# A minibinder against Death on curing protein

The starting design is a 64-residue minibinder that sets three helices and the flanking loops against a mostly helical face of the bacterial Death on curing protein.

Target: MKRILGQQIIEIHRRLINQTGGMEGVRDSNMLDSAVMSPFQTFGGADLYPNLHAKAAQMGYQLINNHPFFDGNKRTGIHIMFLFLLINDEKIIATNKEKIELGLSIAEGKINPQEIILWLDAHAKKIR

Starting design: VSENLAPNELSIDELLRRSGMDAAYERHLRAKAEEAAKASSPEERKRVEDFMDREFARMMRAIY

The two are predicted to dock like this:
């Protein structure tokens, strides 16, 4: 499974902020590291997040809710979650409205990682 | 600067390319330069540039 590194997320965040406005910078590097690493954690030799959608949902949830950046955590979290699927051969098919509503629902605490998984299951298409 | 990539990692350049965000920004900059070139004064140029920057930011936030 292809991965995105924490430093790559920082650079992507800088690009998003520079292109669209807002405050640059990492607010909490430990929260960023957790969002990157926790989806790949194991317990008793088994993955806690056993598949692509489970890993993506956990990463996006933590980026949005744990505020690793000063600004643009929602933008960054949604973008990284979708990019992680794309580099693993799955493209999200959704309207801009559906993507905005997903990001808001996550940030407002209205859906949990399991509900994000269901959303990804409904909208992800394999590219090959 | 050399990149030390594990087999399951892509370069930052490949990630940016697949994301499409730099391509969208480049199109915005070209369109902005074209419209700014039509301006008859520095004040008009600034108004056009500021408007187009706000519209690009609004569009990108709506997508993401």
């Amino acid at each position: 499974m292809k991965r995105i590194l924490g430093q790559q997320i920082i650079e992507i965040h800088r690009r998003l902020i520079n292109q669209t406005g807002g405050m640059e910078g990492v607010r909490d590097s430990n929260m960023l590291d957790s969002a990157v690493m926790s989806p790949f954690q194991t317990f008793g030799g088994a993955d806690l997040y056993p598949n692509l959608h489970a890993k993506a949902a956990q990463m996006g949830y933590q980026l949005i809710n744990n505020h690793p950046f000063f600004d643009g955590n929602k933008r960054t979290g949604i973008h990284i979650m979708f990019l992680f699927l794309l580099i693993n051969d799955e493209k999200i098919i959704a309207t801009n409205k559906e993507k905005i509503e997903l990001g808001l629902s996550i940030a407002e605490g209205k859906i949990n990682p399991q509900e994000i998984i269901l959303w990804l299951d409904a909208h992800a298409k394999k590219i090959r | 600067v050399s990149e030390n990539l594990a087999p399951n990692e892509l370069s930052i350049d490949e990630l940016l390319r697949r994301s499409g965000m730099d391509a969208a920004y480049e199109r915005h900059l070209r369109a902005k330069a074209e419209e700014a070139a039509k301006a008859s004064s520095p004040e008009e140029r600034k108004r056009v540039e500021d408007f187009m920057d706000r519209e690009f930011a609004r569009m990108m936030r709506a997508i993401y």

The binder's opening loop runs along the target's N-terminus. On helix 1, binder I12 and L15 cover a patch that includes target Q8, I12, L83 and I87. Helix 2 brings M21, D22 and Y25 to the region of target R15, L16 and Q19. Helix 3 crosses target T20, and the binder ends with Y64 against target R75 and H79.

However plausible they look, all structures and binding effects here are computed, not measured. Each candidate is made from the running best and compared with it.

## The three helices against the target

What happens when M21I puts a branched side chain on helix 2?

Prediction: Computed binding goes up. Methionine lies against target I12, R15 and L16, whereas isoleucine sits against L16 and H79. Helix 3 also gains contacts with target T20, K74 and K99, so the stiffer side chain may seat the whole binder better. This candidate becomes the running best.

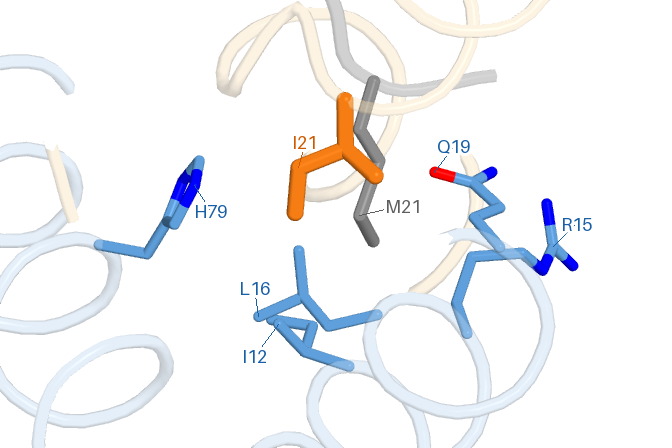
M21I beside target I12, R15, L16, Q19 and H79, with the old side chain gray, the new one orange and target residues blue. Each close-up shows one of several predicted models, with close polar atoms joined by dashes; a bond that most other predictions lack is treated as absent in the text.

What does reversing a charge on helix 3 with R61E do?

Prediction: Computed binding is about the same. Glutamate removes a positive charge from beside target R75 and rests against K74 and R75. However, hydrogen bonds to target G21 and K74 disappear, and binder Y64 loses its packing with target R75 and I78, while binder N8 gains a hydrogen bond to target M1. Gains and losses may cancel, and R61 stays.

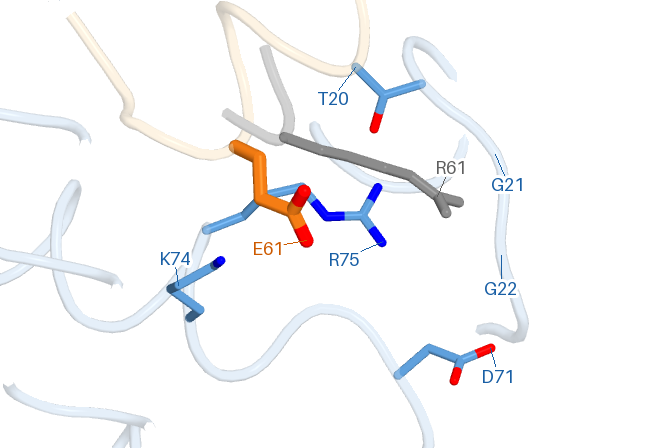
R61E with target T20, G21, G22, D71, K74 and R75.

How does an acid fare on helix 1, with I12E?

Prediction: The mutation is predicted to weaken binding. Isoleucine touches target Q8, E11 and I12, but glutamate keeps only E11, which shares its negative charge. Lost packing and repulsion are both plausible causes. The binder keeps I12.

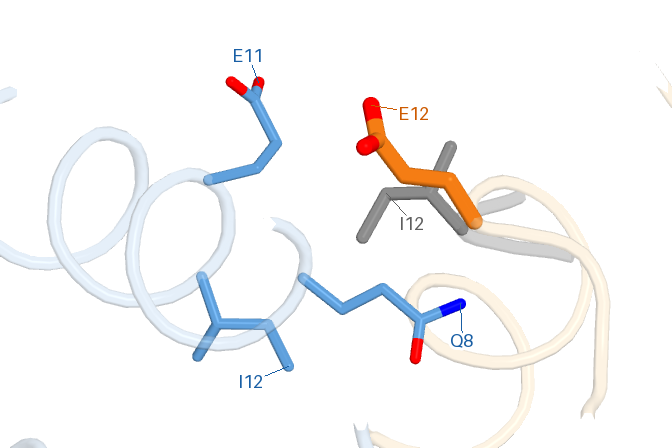
I12E with target Q8, E11 and I12.

## Around target Q19 and T20, and beyond

What comes of adding a hydroxyl to a ring with F56Y?

Prediction: This candidate is predicted to bind far better. Phenylalanine meets target Q19 and T20, while tyrosine meets only T20. No hydrogen bond from the new hydroxyl to the target appears, so the contacts leave the gain unexplained. Y56 joins I21 in the running best.

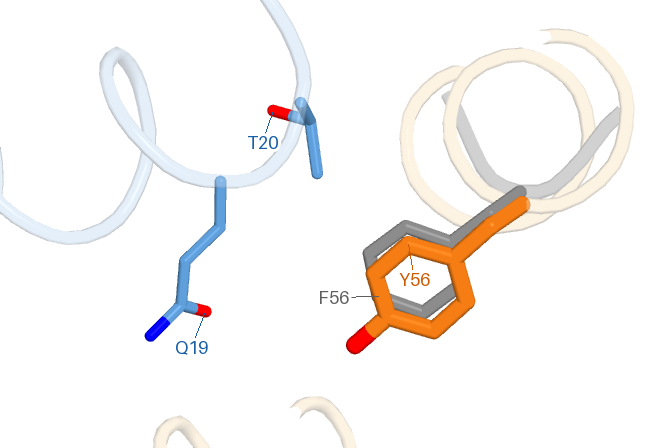
F56Y with target Q19 and T20.

Suppose two small residues grow, with S19L/A57I: what follows?

Prediction: The design is far less likely to bind, by the model. Binder S19 normally rests against target L83, and binder A57 against target T20, but the mutant cannot be placed reliably. Crowding is a reasonable guess, though either mutation could be responsible. Neither is kept.

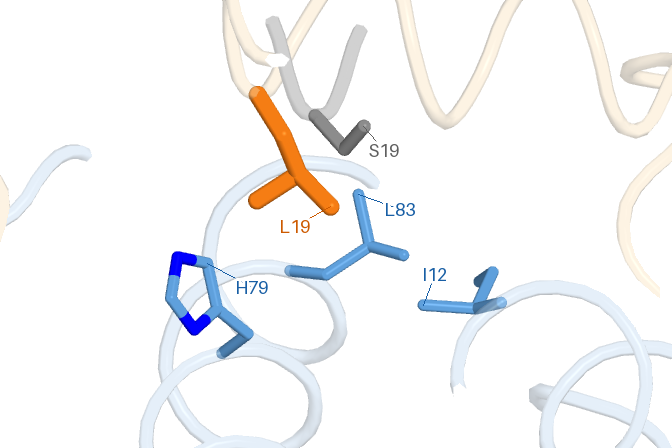
S19L with target I12, H79 and L83.

What if the acid on helix 2 is lengthened by one carbon, with D22E?

Prediction: Computed binding goes down. Aspartate lies against target R15, forms a salt bridge with it and hydrogen-bonds to target Q19. Glutamate retains only the salt bridge, although binder L16 picks up target I12. The shorter acid seems better placed to serve both partners, and D22 stays.

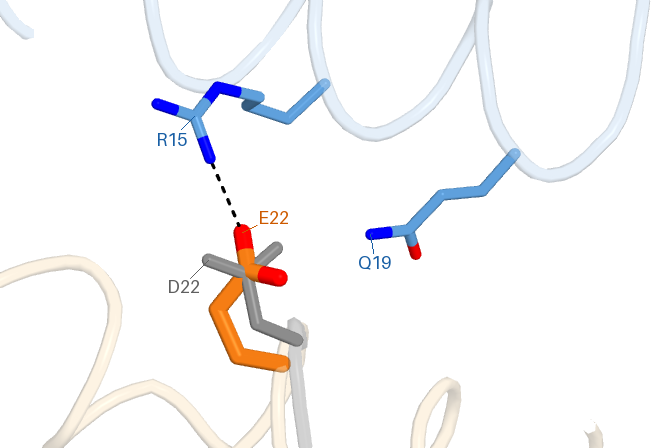
D22E with target R15 and Q19.

What do changes in helix 2 and the following loop, L29Q/S40G, bring?

Prediction: The pair is predicted to strengthen binding. Neither position has a lasting contact with the target, before or after, so the interface offers no explanation. An effect on the binder's own fold is possible, and neither mutation can be credited alone. Both enter the running best.

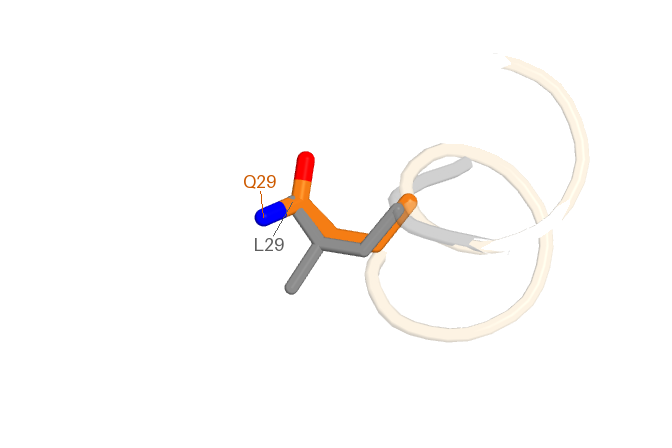
L29Q, with no target residue near enough to be drawn.

## Helix 2 beside target R15, L16 and H79

How does a polar amide do at binder position 21, with I21Q?

Prediction: Computed binding drops sharply. Glutamine still touches target L16 and replaces isoleucine's packing against H79 with a hydrogen bond. That bond apparently cannot make up for a well-fitted nonpolar group, perhaps because the amide must shed water to form it. I21 stays.

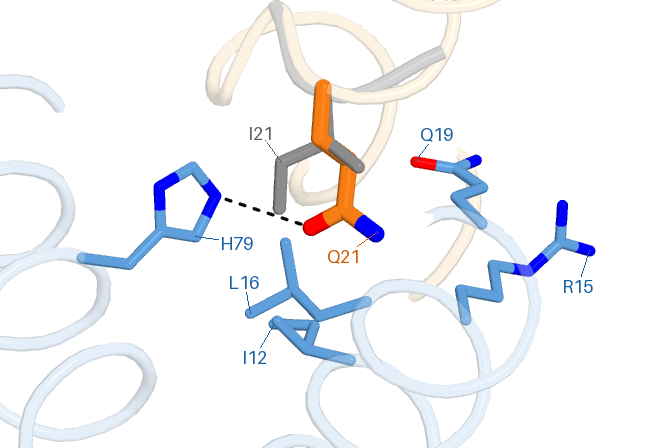
I21Q with target I12, R15, L16, Q19 and H79.

What follows from trading a ring for a small alcohol, with Y25T?

Prediction: This candidate is predicted to bind far worse. Threonine keeps tyrosine's contact with target Q19 and adds a hydrogen bond to it. Binder S19 and I21 gain contacts too, but binder Y56 and A57 leave target T20, and binder R61 loses its backbone bond to target K74. The large ring may help position helix 3, and Y25 is retained.

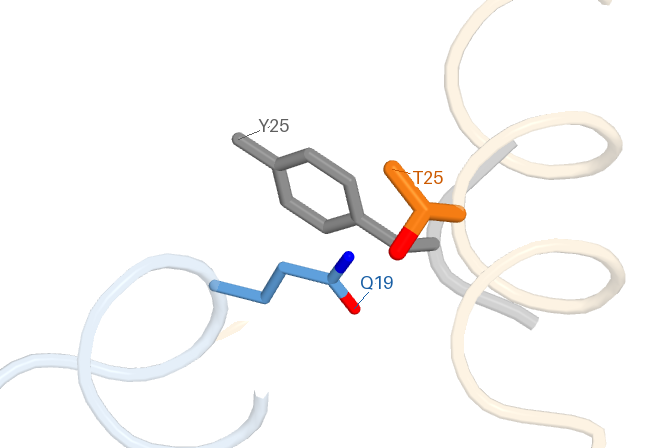
Y25T with target Q19.

And if an amide takes the aspartate's place, with D22Q?

Prediction: The mutation is predicted to weaken binding greatly. Glutamine only grazes target R15 and Q19, with neither the salt bridge nor the hydrogen bond of aspartate. Alongside the milder loss with glutamate, this suggests that both charge and length matter. D22 remains.

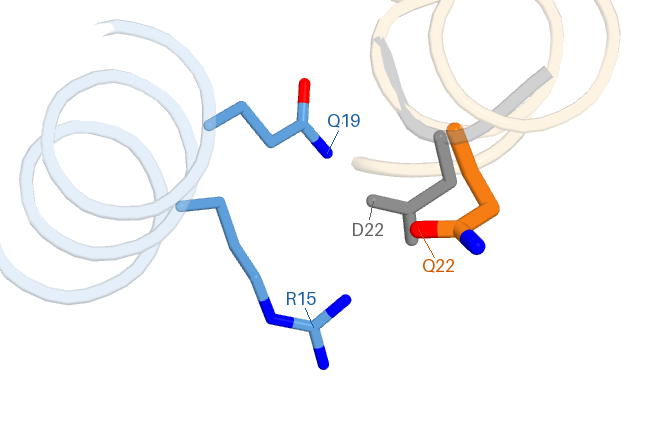
D22Q with target R15 and Q19.

What does returning to methionine, I21M, do in the present design?

Prediction: Computed binding falls steeply. Methionine resumes its contacts with target I12, R15 and L16 and gives up H79. This agrees with the first candidate, and it suggests that where a side chain sits matters more than how many neighbours it touches. The running best keeps isoleucine.

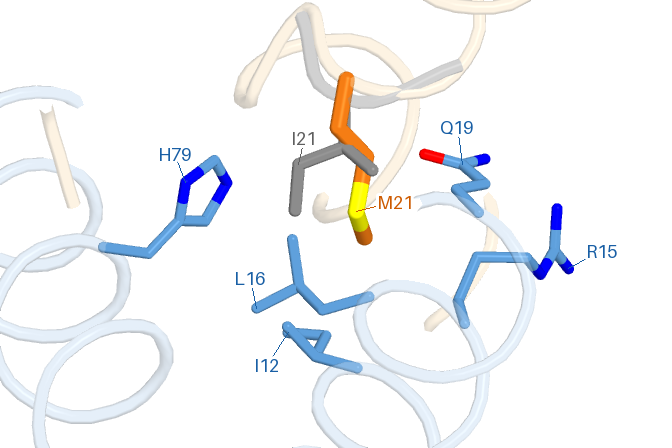
I21M with target I12, R15, L16, Q19 and H79.

How do glutamine and the original phenylalanine behave together, in I21Q/Y56F?

Prediction: By the model, binding becomes far less likely. Binder I21 meets target L16 and H79 in the running best, and Y56 meets target T20, but this candidate has no trustworthy placement. Each incoming residue has already fared worse in a single comparison, so both probably contribute. The pair is dropped.

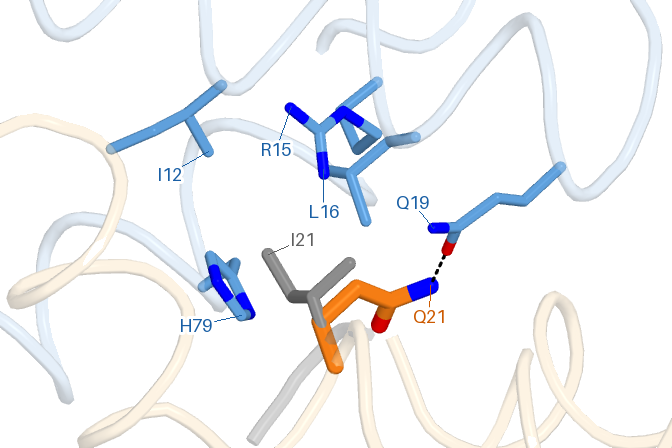
I21Q, from the double mutant, with target I12, R15, L16, Q19 and H79.

What about moving the side chain's branch by one carbon, with I21L?

Prediction: The leucine version is predicted to bind much worse. It touches target L16 and H79 just as isoleucine does, and binder S19 gains H79. Yet binder Y56 loses target T20, and binder Y64 loses its backbone bond with target R75. Exact shape here seems to influence how the rest of the binder settles, and I21 stays.

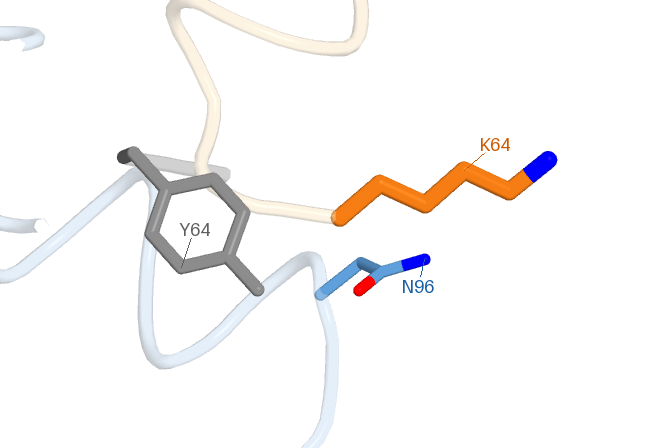
I21L with target I12, R15, L16, Q19 and H79.

## The end loops and helices 1 and 3

What happens when both end loops take on a new charge, with N8E/Y64K?

Prediction: Computed binding goes down a long way. Binder position 8 keeps its backbone bond with target R3, which needs no particular side chain. Y64 lies against target R75, I78 and H79 and bonds to the R75 backbone, whereas lysine merely brushes target K99. Binder R61 also loses its bonds to target G21 and K74, though binder L10 gains target I87. Losing the ring is the likelier cause, but it is not tested alone. Neither mutation is kept.

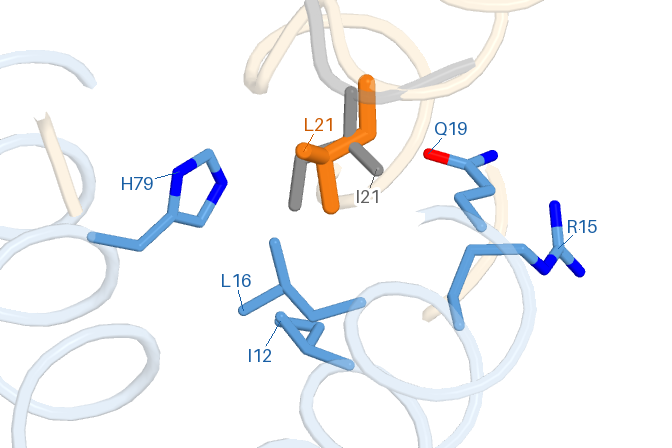
Y64K with target N96, the old binder laid onto the new pose.

Where does S11L/M60Q, in the opening loop and helix 3, lead?

Prediction: The pair is predicted to weaken binding. Binder position 11 only skims target Q8 either way, position 60 stays against target T20, and binder L10 gains target I87. These contacts do not account for the loss, and the running best is unchanged.

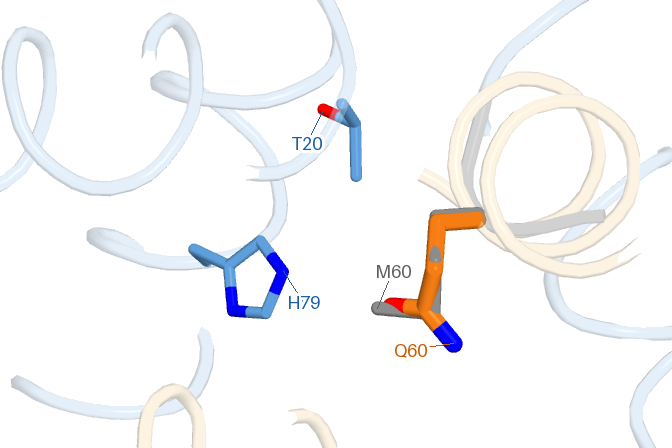
M60Q with target T20 and H79.

How does swapping isomers play out on helix 1, with I12L?

Prediction: Computed binding holds roughly level. Leucine keeps target Q8 and E11 and loses target I12. That contact therefore looks dispensable, which points toward charge or the loss of Q8 as the trouble with glutamate. The running best retains isoleucine.

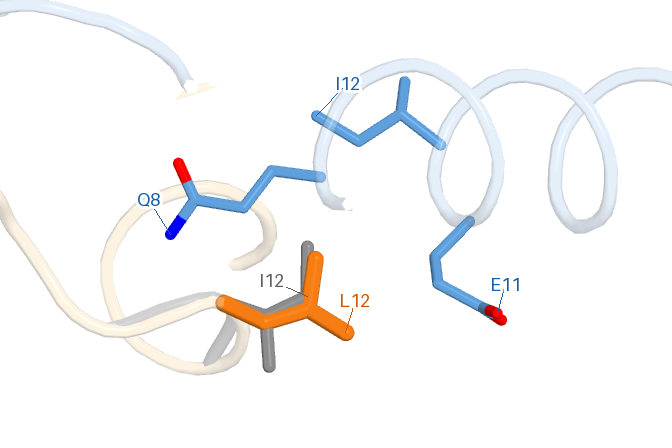
I12L with target Q8, E11 and I12.

What results from two mutations a helical turn apart, I12T/L16P?

Prediction: This candidate is far less likely to bind, by the model. The original residues cover target Q8, E11, I12 and R15, and no dependable complex emerges once they change. Proline lacks the backbone NH that a helix uses and may distort helix 1, although threonine's share is unknown. Both are set aside.

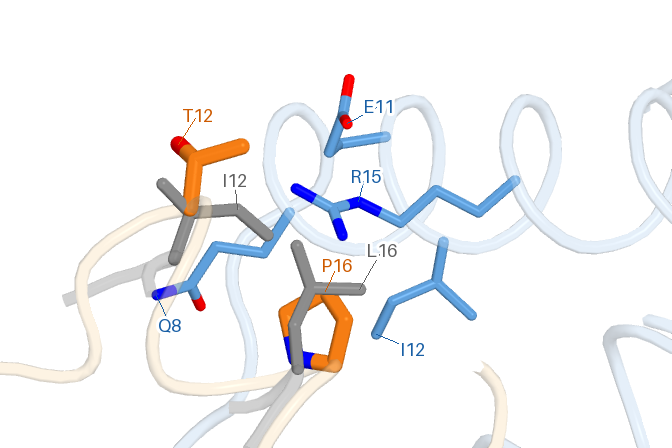
I12T/L16P with target Q8, E11, I12 and R15.

What do a lysine on helix 2 and a ring on helix 3 do, in D22K/I63Y?

Prediction: The design is predicted to bind far worse. Its position on the target is too uncertain to read new contacts. Lysine would face target R15 with a like charge where aspartate makes a salt bridge, and tyrosine may fit poorly where isoleucine meets target N96, K99 and I100. The effects cannot be separated, and neither mutation is carried forward.

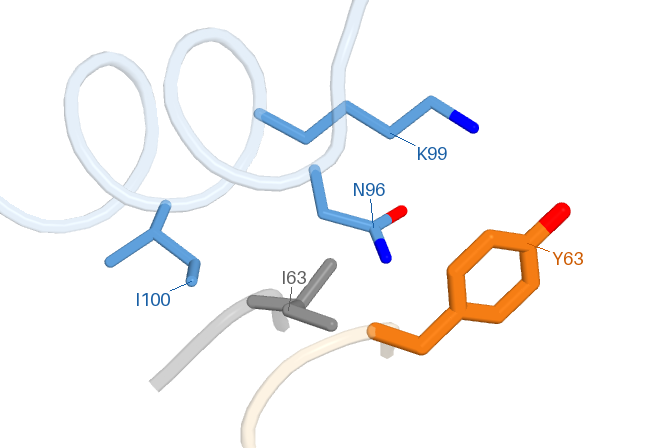
I63Y with target N96, K99 and I100.

## The whole interface

The best design overall carries M21I/L29Q/S40G/F56Y. It is predicted to bind far better than the starting design, and its interface is modelled with confidence.

Final design: VSENLAPNELSIDELLRRSGIDAAYERHQRAKAEEAAKAGSPEERKRVEDFMDREYARMMRAIY

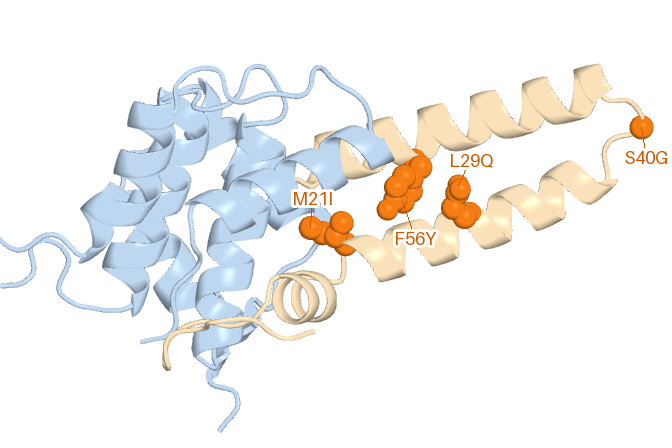
The final complex, with the target pale blue, the binder pale orange and side chains that differ from the start as orange spheres.

On helix 2, the predictions favor isoleucine at binder position 21 against target L16 and H79, a short acid at 22 to reach both target R15 and Q19, and tyrosine at 25 over Q19. On helix 3 they favor tyrosine over phenylalanine at 56, beside target T20. Binder position 12 accepts either isoleucine or leucine, and 61 either arginine or glutamate.

Paired mutations give less certain support for small residues at binder positions 19 and 57, a ring at 64 against target R75, I78 and H79, and Q29 with G40 away from the interface.

The predictions argue against methionine, glutamine or even leucine at binder position 21, a longer or uncharged side chain at 22, threonine at 25, an acid facing target E11, and probably proline within helix 1. They favor side chains whose shape fits the site, even over replacements that add a hydrogen bond.